The target was a GNAT family acetyltransferase from Anaerofustis.

Target sequence: MIQRLTDKYIDDVIKIWLNENLNAHDFIDKDYFIKNYDIVREMLPKAEVYICKENKNVIGFIGIDNGYIAGLFVSDKYKRKGIGSNLIGFAKDKYEKLSLHVFKENNNALNFYLKHGFKIISKEINEDTNHYEYLMEYKKDLT

Starting antibody Fv, numbered sequentially along each chain: VH: QVQLVQSGAEVKKPGSSVKVSCKASGGTFTKYAIHWVRQAPGQGLEWIGRILAFYDLINYNQKFKGRATITADKSTSTAYMELSSLRSEDTAVYYCARKGKPPSGIFAYWGQGTLVTVSS VL: QIQLTQSPSSLSASVGDRVTITCSASSSVFSVYWYQQKPGKAPKAWIYYADRLDSGVPSRFSGSGSGTDYTLTISSLQPEDFATYYCQQEDDPSYTFGGGTKVEIK

Computed backbone of the complex, before any changes:
């Protein structure tokens, strides 16, 4: 079930955030993610974040800022169970337009978003890392 | 609101150096790259380089490597661009610039510009 | 690095004219940005991602294009539109700008 993040689950969410970034973005120096850990943790209670739980365990989450997806993460143990598709579907129900950045080297995420109707709009340098990202957009189909 | 305020105009002799400052306000200085772009009189825009102070990450246009030095002072929210071994061709307005917040990738904020004149 | 060629380099036009400016990339890019610059002023963000107007840009401006060929169009030129327009790319790390197109009063 998908619900709004509460203070109870912040530590679970930030651990997923770190672990999944380190796994998916091994081409980026892990110090980048480690340096941002406390900043992201501090932002979580102020942000629009939705969690997916199985029993008492947080298994994935999505962070959104007015249609901009700041992050979508599924715990490695729960991948290939449609959790990512459920989270992106939840976002599509709330917003007419969605956008996000995905690192060019992250082929799995790129293919996931293409499969879910996102299109590449731009190629940009991520100034934090000097790696390229694609800006991707989804626009709800009125037909 | 984000503002970028630059140091005043400078007149320099060939072979000397100039250091231009760019003070940022109204935003998180260390988390956004400060870019430097110049414009010679009657000419177009030329990117010099950038600094992202939070990560101490600095990148230069290859044309300026070895002559340009970009630095930042986090305590004053100020970026600096120093250009050495000045030539008459370095006469230009020097701008600092910063991108807007995602998803925008455009240089949304610009300093007022600093005229550097290399006379001789 | 990717070169951007703007055409024309300058043009003279009257108030009310339709104006089209081109930006051609030496290799395919996903998008370009456009800036407006008036004499003595810093550039202003104008159009991002080829066709998205920045906040406060009048609706008489539009952008289009893909691949190597991009355009900025002013449907009915106004006195405040006399300026130089620059395109810019980010598909490689050079941040190359076009040479600019100066729009002058005829």
């Amino acid at each position: 079930m998908i619900q709004r993040l509460t203070d109870k689950y912040i530590d679970d969410v930030i651990k997923i955030w770190l672990n999944e970034n380190l796994n998916a973005h091994d081409f980026i120096d892990k110090d980048y993610f480690i340096k941002n850990y406390d900043i992201v943790r501090e932002m979580l209670p102020k942000a629009e974040v939705y969690i997916c739980k199985e029993n008492k365990n947080v298994i994935g989450f999505i962070g959104i800022d007015n249609g901009y997806i700041a992050g979508l993460f599924v715990s490695d143990k729960y991948k290939r169970k449609g959790i990512g598709s459920n989270l992106i579907g939840f976002a599509k129900d709330k917003y007419e337009k969605l956008s996000l950045h995905v690192f060019k080297e992250n082929n799995n995420a790129l293919n996931f978003y293409l499969k879910h109707g996102f299109k590449i709009i731009s190629k940009e340098i991520n100034e934090d890392t000097n790696h390229y990202e694609y800006l991707m957009e989804y626009k709800k189909d009125l037909t | 609101q984000v503002q970028l305020v630059q140091s005043g105009a400078e007149v320099k002799k060939p072979g000397s150096s100039v250091k231009v400052s760019c003070k940022a306000s109204g935003g998180t200085f260390t988390k956004y790259a400060i870019h430097w772009v110049r414009q010679a009189p009657g000419q177009g825009l030329e990117w010099i380089g950038r600094i992202l102070a939070f990560y101490d990450l600095i990148n230069y246009n290859q044309k300026f490597k070895g002559r340009a030095t970009i630095t930042a002072d986090k305590s004053t929210s100020t970026a600096y661009m120093e250009l050495s071994s000045l030539r008459s061709e370095d006469t230009a307005v020097y701008y600092c610039a910063r991108k807007g917040k995602p998803p925008s990738g455009i240089f949304a904020y610009w300093g007022q510009g600093t005229l550097v004149t290399v006379s001789s | 690095q990717i070169q951007l060629t703007q055409s024309p380099s300058s043009l003279s036009a009257s108030v009310g004219d339709r104006v089209t400016i081109t930006c051609s990339a030496s290799s395919s890019v996903f998008s370009v940005y456009w800036y407006q610059q008036k004499p003595g002023k810093a550039p202003k963000a104008w159009i991002y991602y080829a066709d998205r107007l920045d906040s406060g840009v009048p609706s008489r401006f539009s952008g289009s294009g893909s691949g190597t060929d991009y355009t900025l169009t002013i449907s009915s030129l106004q006195p405040e539109d006399f300026a130089t327009y620059y395109c810019q790319q980010e598909d490689d790390p050079s941040y190359t700008f076009g040479g600019g197109t100066k729009v002058e009063i005829k």

All structures and effects on binding described here were computed rather than measured.

## Step 1: Heavy-chain Tyr55 to Lys

Heavy-chain Tyr55, in CDR-H2, lay against target Tyr32 and Asp128 and hydrogen-bonded to Asn36. Its substitution with Lys was predicted to be neutral, and the parent sequence was kept. Lys only grazed Tyr32 and Asp128, and neighbouring contacts with Asn36 and Ile39 disappeared. A new backbone hydrogen bond from heavy-chain Ala33 to target Glu127 may have compensated.

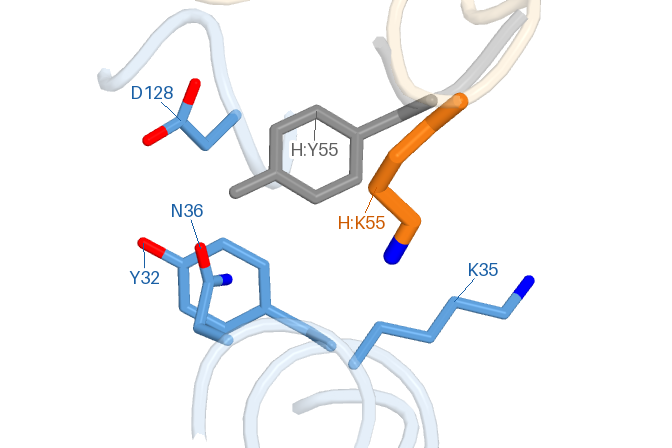
Heavy-chain Tyr55 (gray) to Lys (orange), with target Tyr32, Lys35, Asn36 and Asp128 (blue). Throughout, dashed lines are the polar contacts of just the one model drawn; the text follows the consensus of the predictions, so the two can differ.

## Step 2: Heavy-chain Arg50 to Glu

Heavy-chain Arg50, in CDR-H2, hydrogen-bonded to target Asn130. With Glu in its place, computed binding went down sharply. The variant could not be placed reliably and was discarded. The reversed charge was probably repelled by target Glu127.

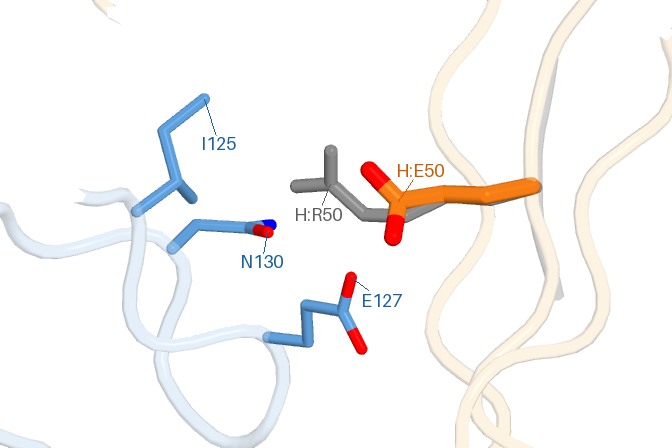
Heavy-chain Arg50 to Glu, overlaid on the parent pose beside target Ile125, Glu127 and Asn130.

## Step 3: Heavy-chain Lys99 to Phe

In CDR-H3, heavy-chain Lys99 formed a salt bridge with target Glu127. Phe was predicted to impair binding severely, so Lys stayed. No dependable structure emerged, but an aromatic ring would plausibly crowd the carboxylate while removing its countercharge.

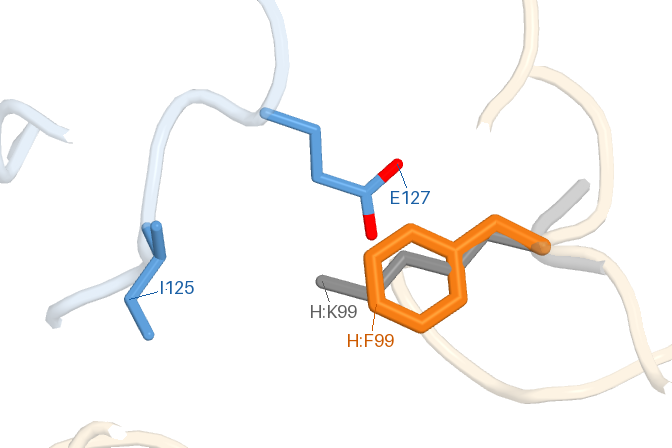
Heavy-chain Lys99 to Phe, overlaid on the parent pose beside target Ile125 and Glu127.

## Step 4: Heavy-chain Pro103 to Ser, light-chain Asp92 to Ser

Heavy-chain Pro103 rested on target Tyr68, while light-chain Asp92 brushed Ile125 and Tyr132. The pair of substitutions was predicted to be strongly deleterious and was dropped. Its binding geometry was uncertain. Losing proline may have loosened CDR-H3, although neither substitution was tested alone.

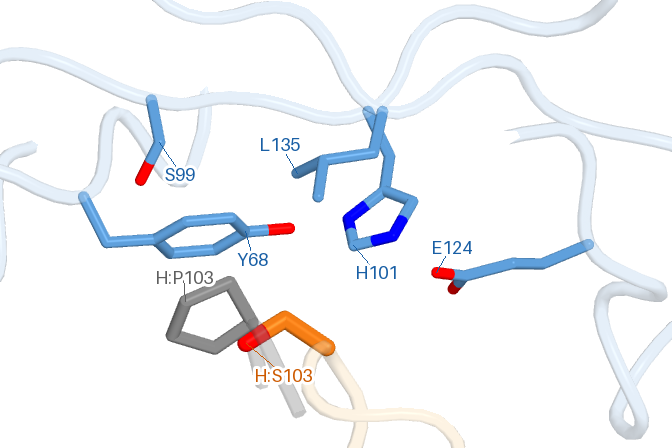
Heavy-chain Pro103 to Ser, overlaid on the parent pose near target Tyr68, Ser99 and His101.

## Step 5: Heavy-chain Tyr55 to Leu

Leu replaced heavy-chain Tyr55, which contacted target Tyr32, Asn36 and Asp128. Computed binding hardly moved, and the parent sequence stood. Leu preserved the packing against Tyr32 and Asp128 without the hydrogen bond to Asn36, suggesting that this bond contributed little.

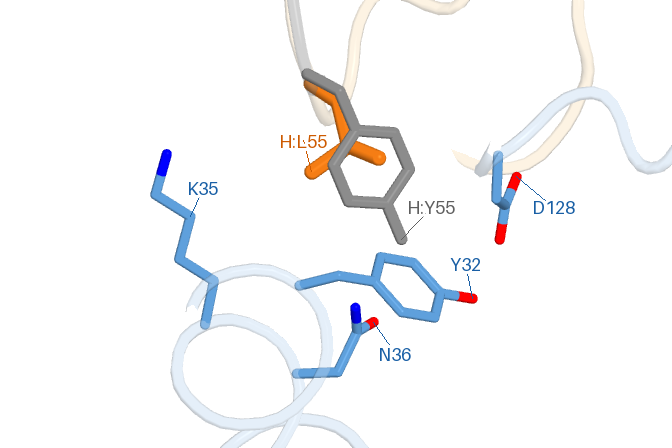
Heavy-chain Tyr55 to Leu, with target Tyr32, Lys35, Asn36 and Asp128.

## Step 6: Heavy-chain Ala33 to Arg and Tyr55 to His

Heavy-chain Ala33, in CDR-H1, sat against target Glu127, and Tyr55 against Tyr32 and Asp128. The double variant was predicted to bind far worse and was rejected. Its contacts could not be assigned. Since position 55 had tolerated other residues, crowding by Arg seemed the likelier cause, though this was not isolated.

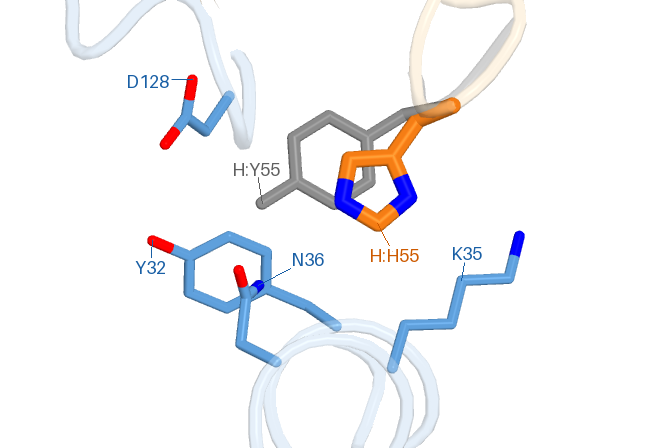
Heavy-chain Tyr55 to His, overlaid on the parent pose near target Tyr32, Asn36 and Asp128.

## Step 7: Light-chain Asp91 to Glu

Light-chain Asp91, in CDR-L3, leaned on target Lys123 and made backbone hydrogen bonds to it and Tyr132. Glu was predicted to improve binding and entered the parent sequence. The longer side chain kept the Lys123 packing, but only the Tyr132 bond persisted, and heavy-chain Asn59 and Pro102 lost contacts with target Asn130 and Tyr68. These changes did not explain the gain.

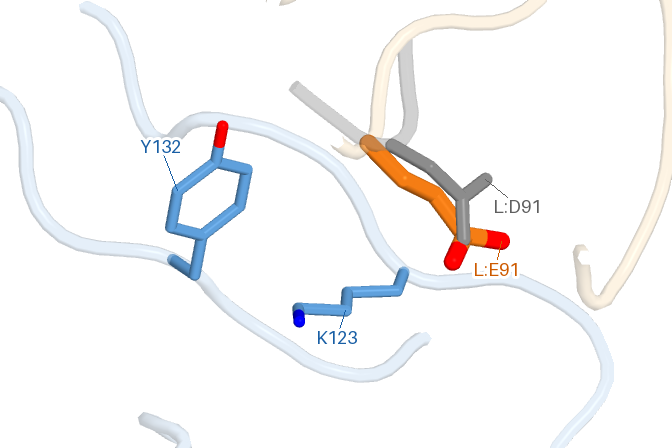
Light-chain Asp91 to Glu, with target Lys123 and Tyr132.

## Step 8: Heavy-chain Ala33 to Lys and Tyr55 to Asn

Heavy-chain Ala33 still touched target Glu127, and Tyr55 engaged Tyr32, Asn36 and Asp128. Computed binding went down, and neither substitution was retained. Heavy-chain Lys33 and Arg50 formed salt bridges with Asp128, while Asn55 only skimmed Lys35 and Asn36. Hydrogen bonds to target Asn36, Glu127 and Asn130 were lost, so the disruption apparently outweighed the new charge pairs.

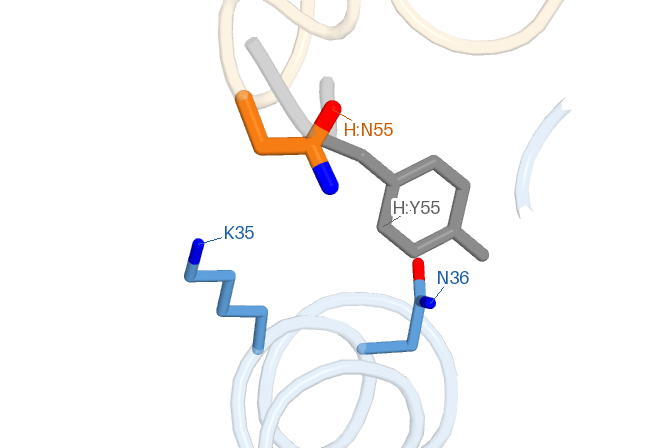
Heavy-chain Tyr55 to Asn near target Lys35 and Asn36, with the parent overlaid on the new pose.

## Step 9: Heavy-chain Lys31 to Leu, light-chain Phe30 to Trp

Heavy-chain Lys31, in CDR-H1, hydrogen-bonded to target Asn36, and light-chain Phe30, in CDR-L1, covered Ile120, Ser122, Lys123 and Tyr134. Together the substitutions were predicted to be beneficial, and both were carried forward. Leu met target Ile39, Trp kept the Phe contacts except Tyr134, and heavy-chain Pro102 regained Tyr68. Better nonpolar packing may have helped, but neither substitution could be credited alone.

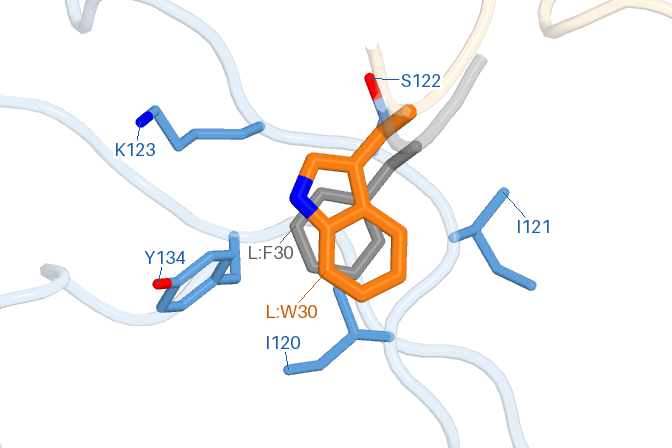
Light-chain Phe30 to Trp, with target Ile120 through Lys123 and Tyr134.

## Step 10: Heavy-chain Pro103 to Phe, light-chain Arg52 to Ile

Heavy-chain Pro103 contacted target Tyr68, and light-chain Arg52, in CDR-L2, formed a salt bridge with Glu137. Replacing both was predicted to impair binding greatly, so the parent sequence remained. No credible complex was obtained. A distorted CDR-H3, the missing charge or both could have been responsible.

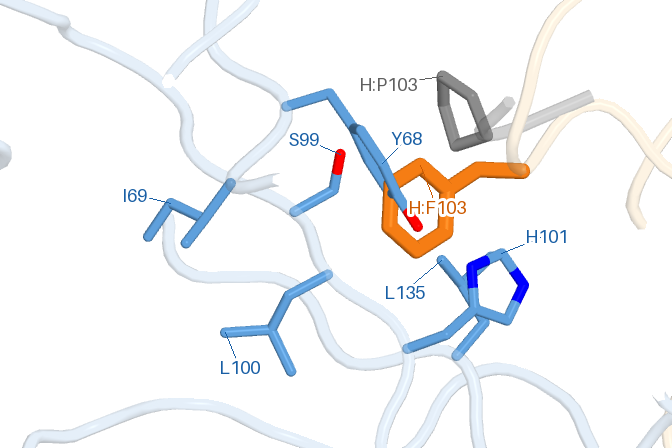
Heavy-chain Pro103 to Phe, overlaid on the parent pose near target Tyr68, Ser99 and Leu135.

## Step 11: Heavy-chain Leu52 to Ala

In CDR-H2, heavy-chain Leu52 pressed against target Asp128. The Ala variant was predicted to bind better and became the parent sequence. Ala scarcely reached Glu127 and Asp128, but heavy-chain Leu57 gained target Thr129, heavy-chain Asn59 recovered its bond to Asn130, and light-chain Pro93 met Ile125. Removing hydrophobic bulk beside the acidic loop probably let other residues settle closer.

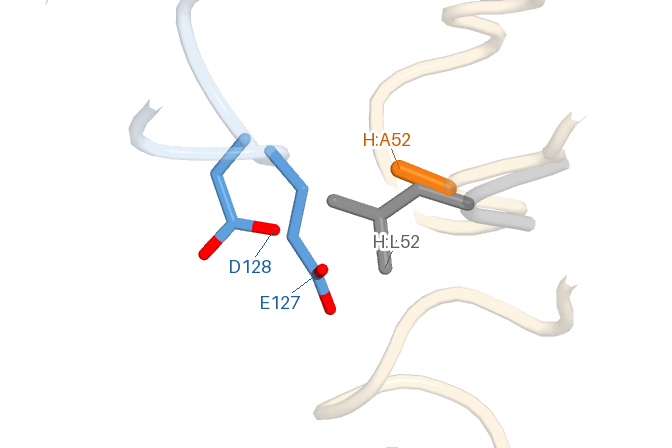
Heavy-chain Leu52 to Ala, with target Glu127 and Asp128.

## Step 12: Light-chain Trp30 to Phe and Glu91 to Asp

Light-chain Trp30 spanned target Ile120 through Lys123, and Glu91 contacted Lys123 and Tyr132. Restoring both starting residues was predicted to be neutral, so Trp and Glu stayed. Phe added Tyr134 and Asp regained the backbone bond to Lys123, while light-chain Pro93 lost Ile125. The two pairs appeared interchangeable in this background, despite the earlier gains.

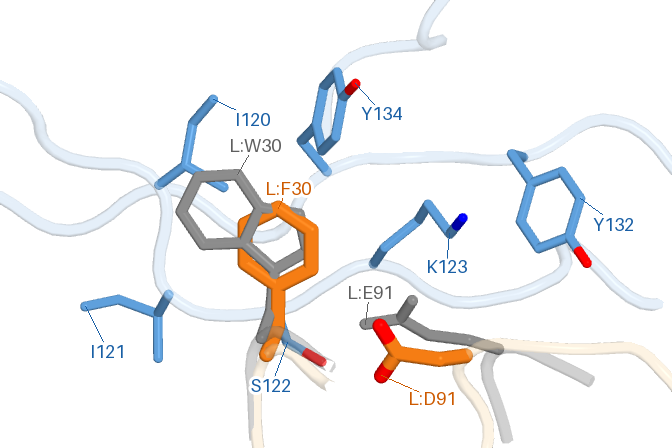
Light-chain Trp30 to Phe and Glu91 to Asp, with target Ile120 through Lys123, Tyr132 and Tyr134.

## Step 13: Heavy-chain Phe54 to Asp

Heavy-chain Phe54, in CDR-H2, lay on Lys35 and Ile39 of a target helix. Asp was predicted to be deleterious and was not adopted. It made a backbone hydrogen bond to Lys35, which presumably could not replace the nonpolar surface buried by the ring.

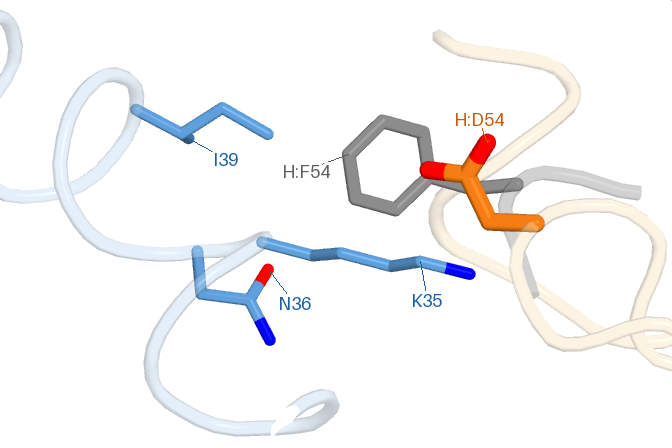
Heavy-chain Phe54 to Asp, with target Lys35, Asn36 and Ile39.

## Step 14: Heavy-chain Leu31 to Phe

Heavy-chain Leu31 by now made only marginal contact with target Ile39. Phe left computed binding essentially unchanged, and Leu was kept. The ring met Ile39 more fully, suggesting that extra packing there offered little.

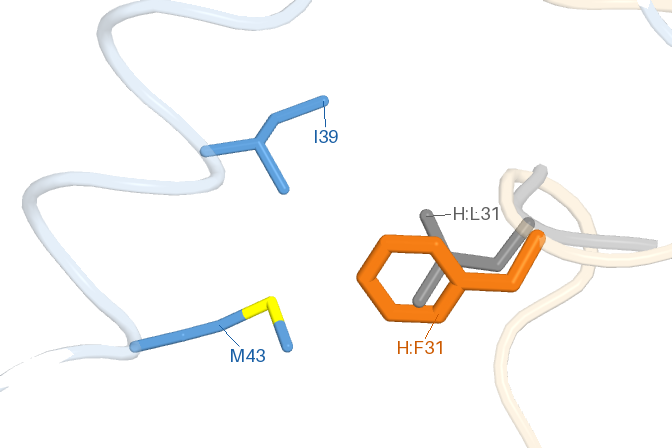
Heavy-chain Leu31 to Phe, with target Ile39 and Met43.

## The resulting design

The best design combined heavy-chain Lys31 to Leu and Leu52 to Ala with light-chain Phe30 to Trp and Asp91 to Glu. Its interface was confidently modelled, and it was predicted to bind far better than the starting antibody.

Final sequence: VH: QVQLVQSGAEVKKPGSSVKVSCKASGGTFTLYAIHWVRQAPGQGLEWIGRIAAFYDLINYNQKFKGRATITADKSTSTAYMELSSLRSEDTAVYYCARKGKPPSGIFAYWGQGTLVTVSS VL: QIQLTQSPSSLSASVGDRVTITCSASSSVWSVYWYQQKPGKAPKAWIYYADRLDSGVPSRFSGSGSGTDYTLTISSLQPEDFATYYCQQEEDPSYTFGGGTKVEIK

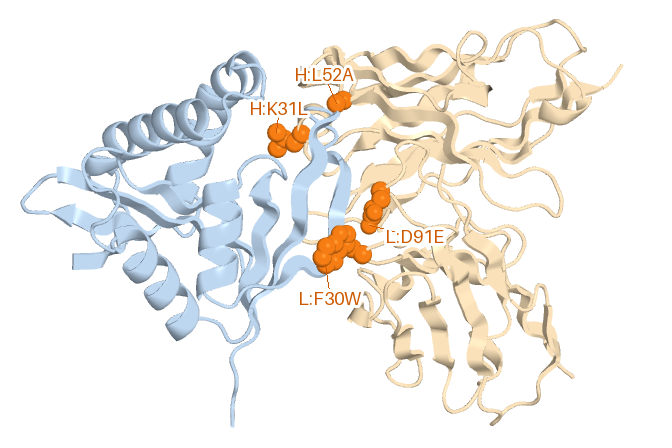
The final complex, with the target pale blue, the antibody pale orange and substituted side chains as orange spheres.

The predictions favored positive and polar partners for the target loop from Glu127 to Asn130, supplied by heavy-chain Lys99, Arg50, His35 and Asn59, with small residues at heavy-chain positions 33 and 52. At the target helix they favored a hydrophobic ring at heavy-chain 54, whereas position 55 accepted Tyr, Leu or Lys, and position 31 Leu or Phe. The target strand from Ile120 to Ile125 was met by light-chain Tyr49, an aromatic residue at 30, and Glu or Asp at 91.

The predictions argued against replacing the positive charges at heavy-chain 50 and 99 or placing an acid at 54. On the weaker evidence of paired substitutions, they also favored avoiding long basic residues at heavy-chain 33 and keeping heavy-chain Pro103 against target Tyr68 and light-chain Arg52 beside Glu137.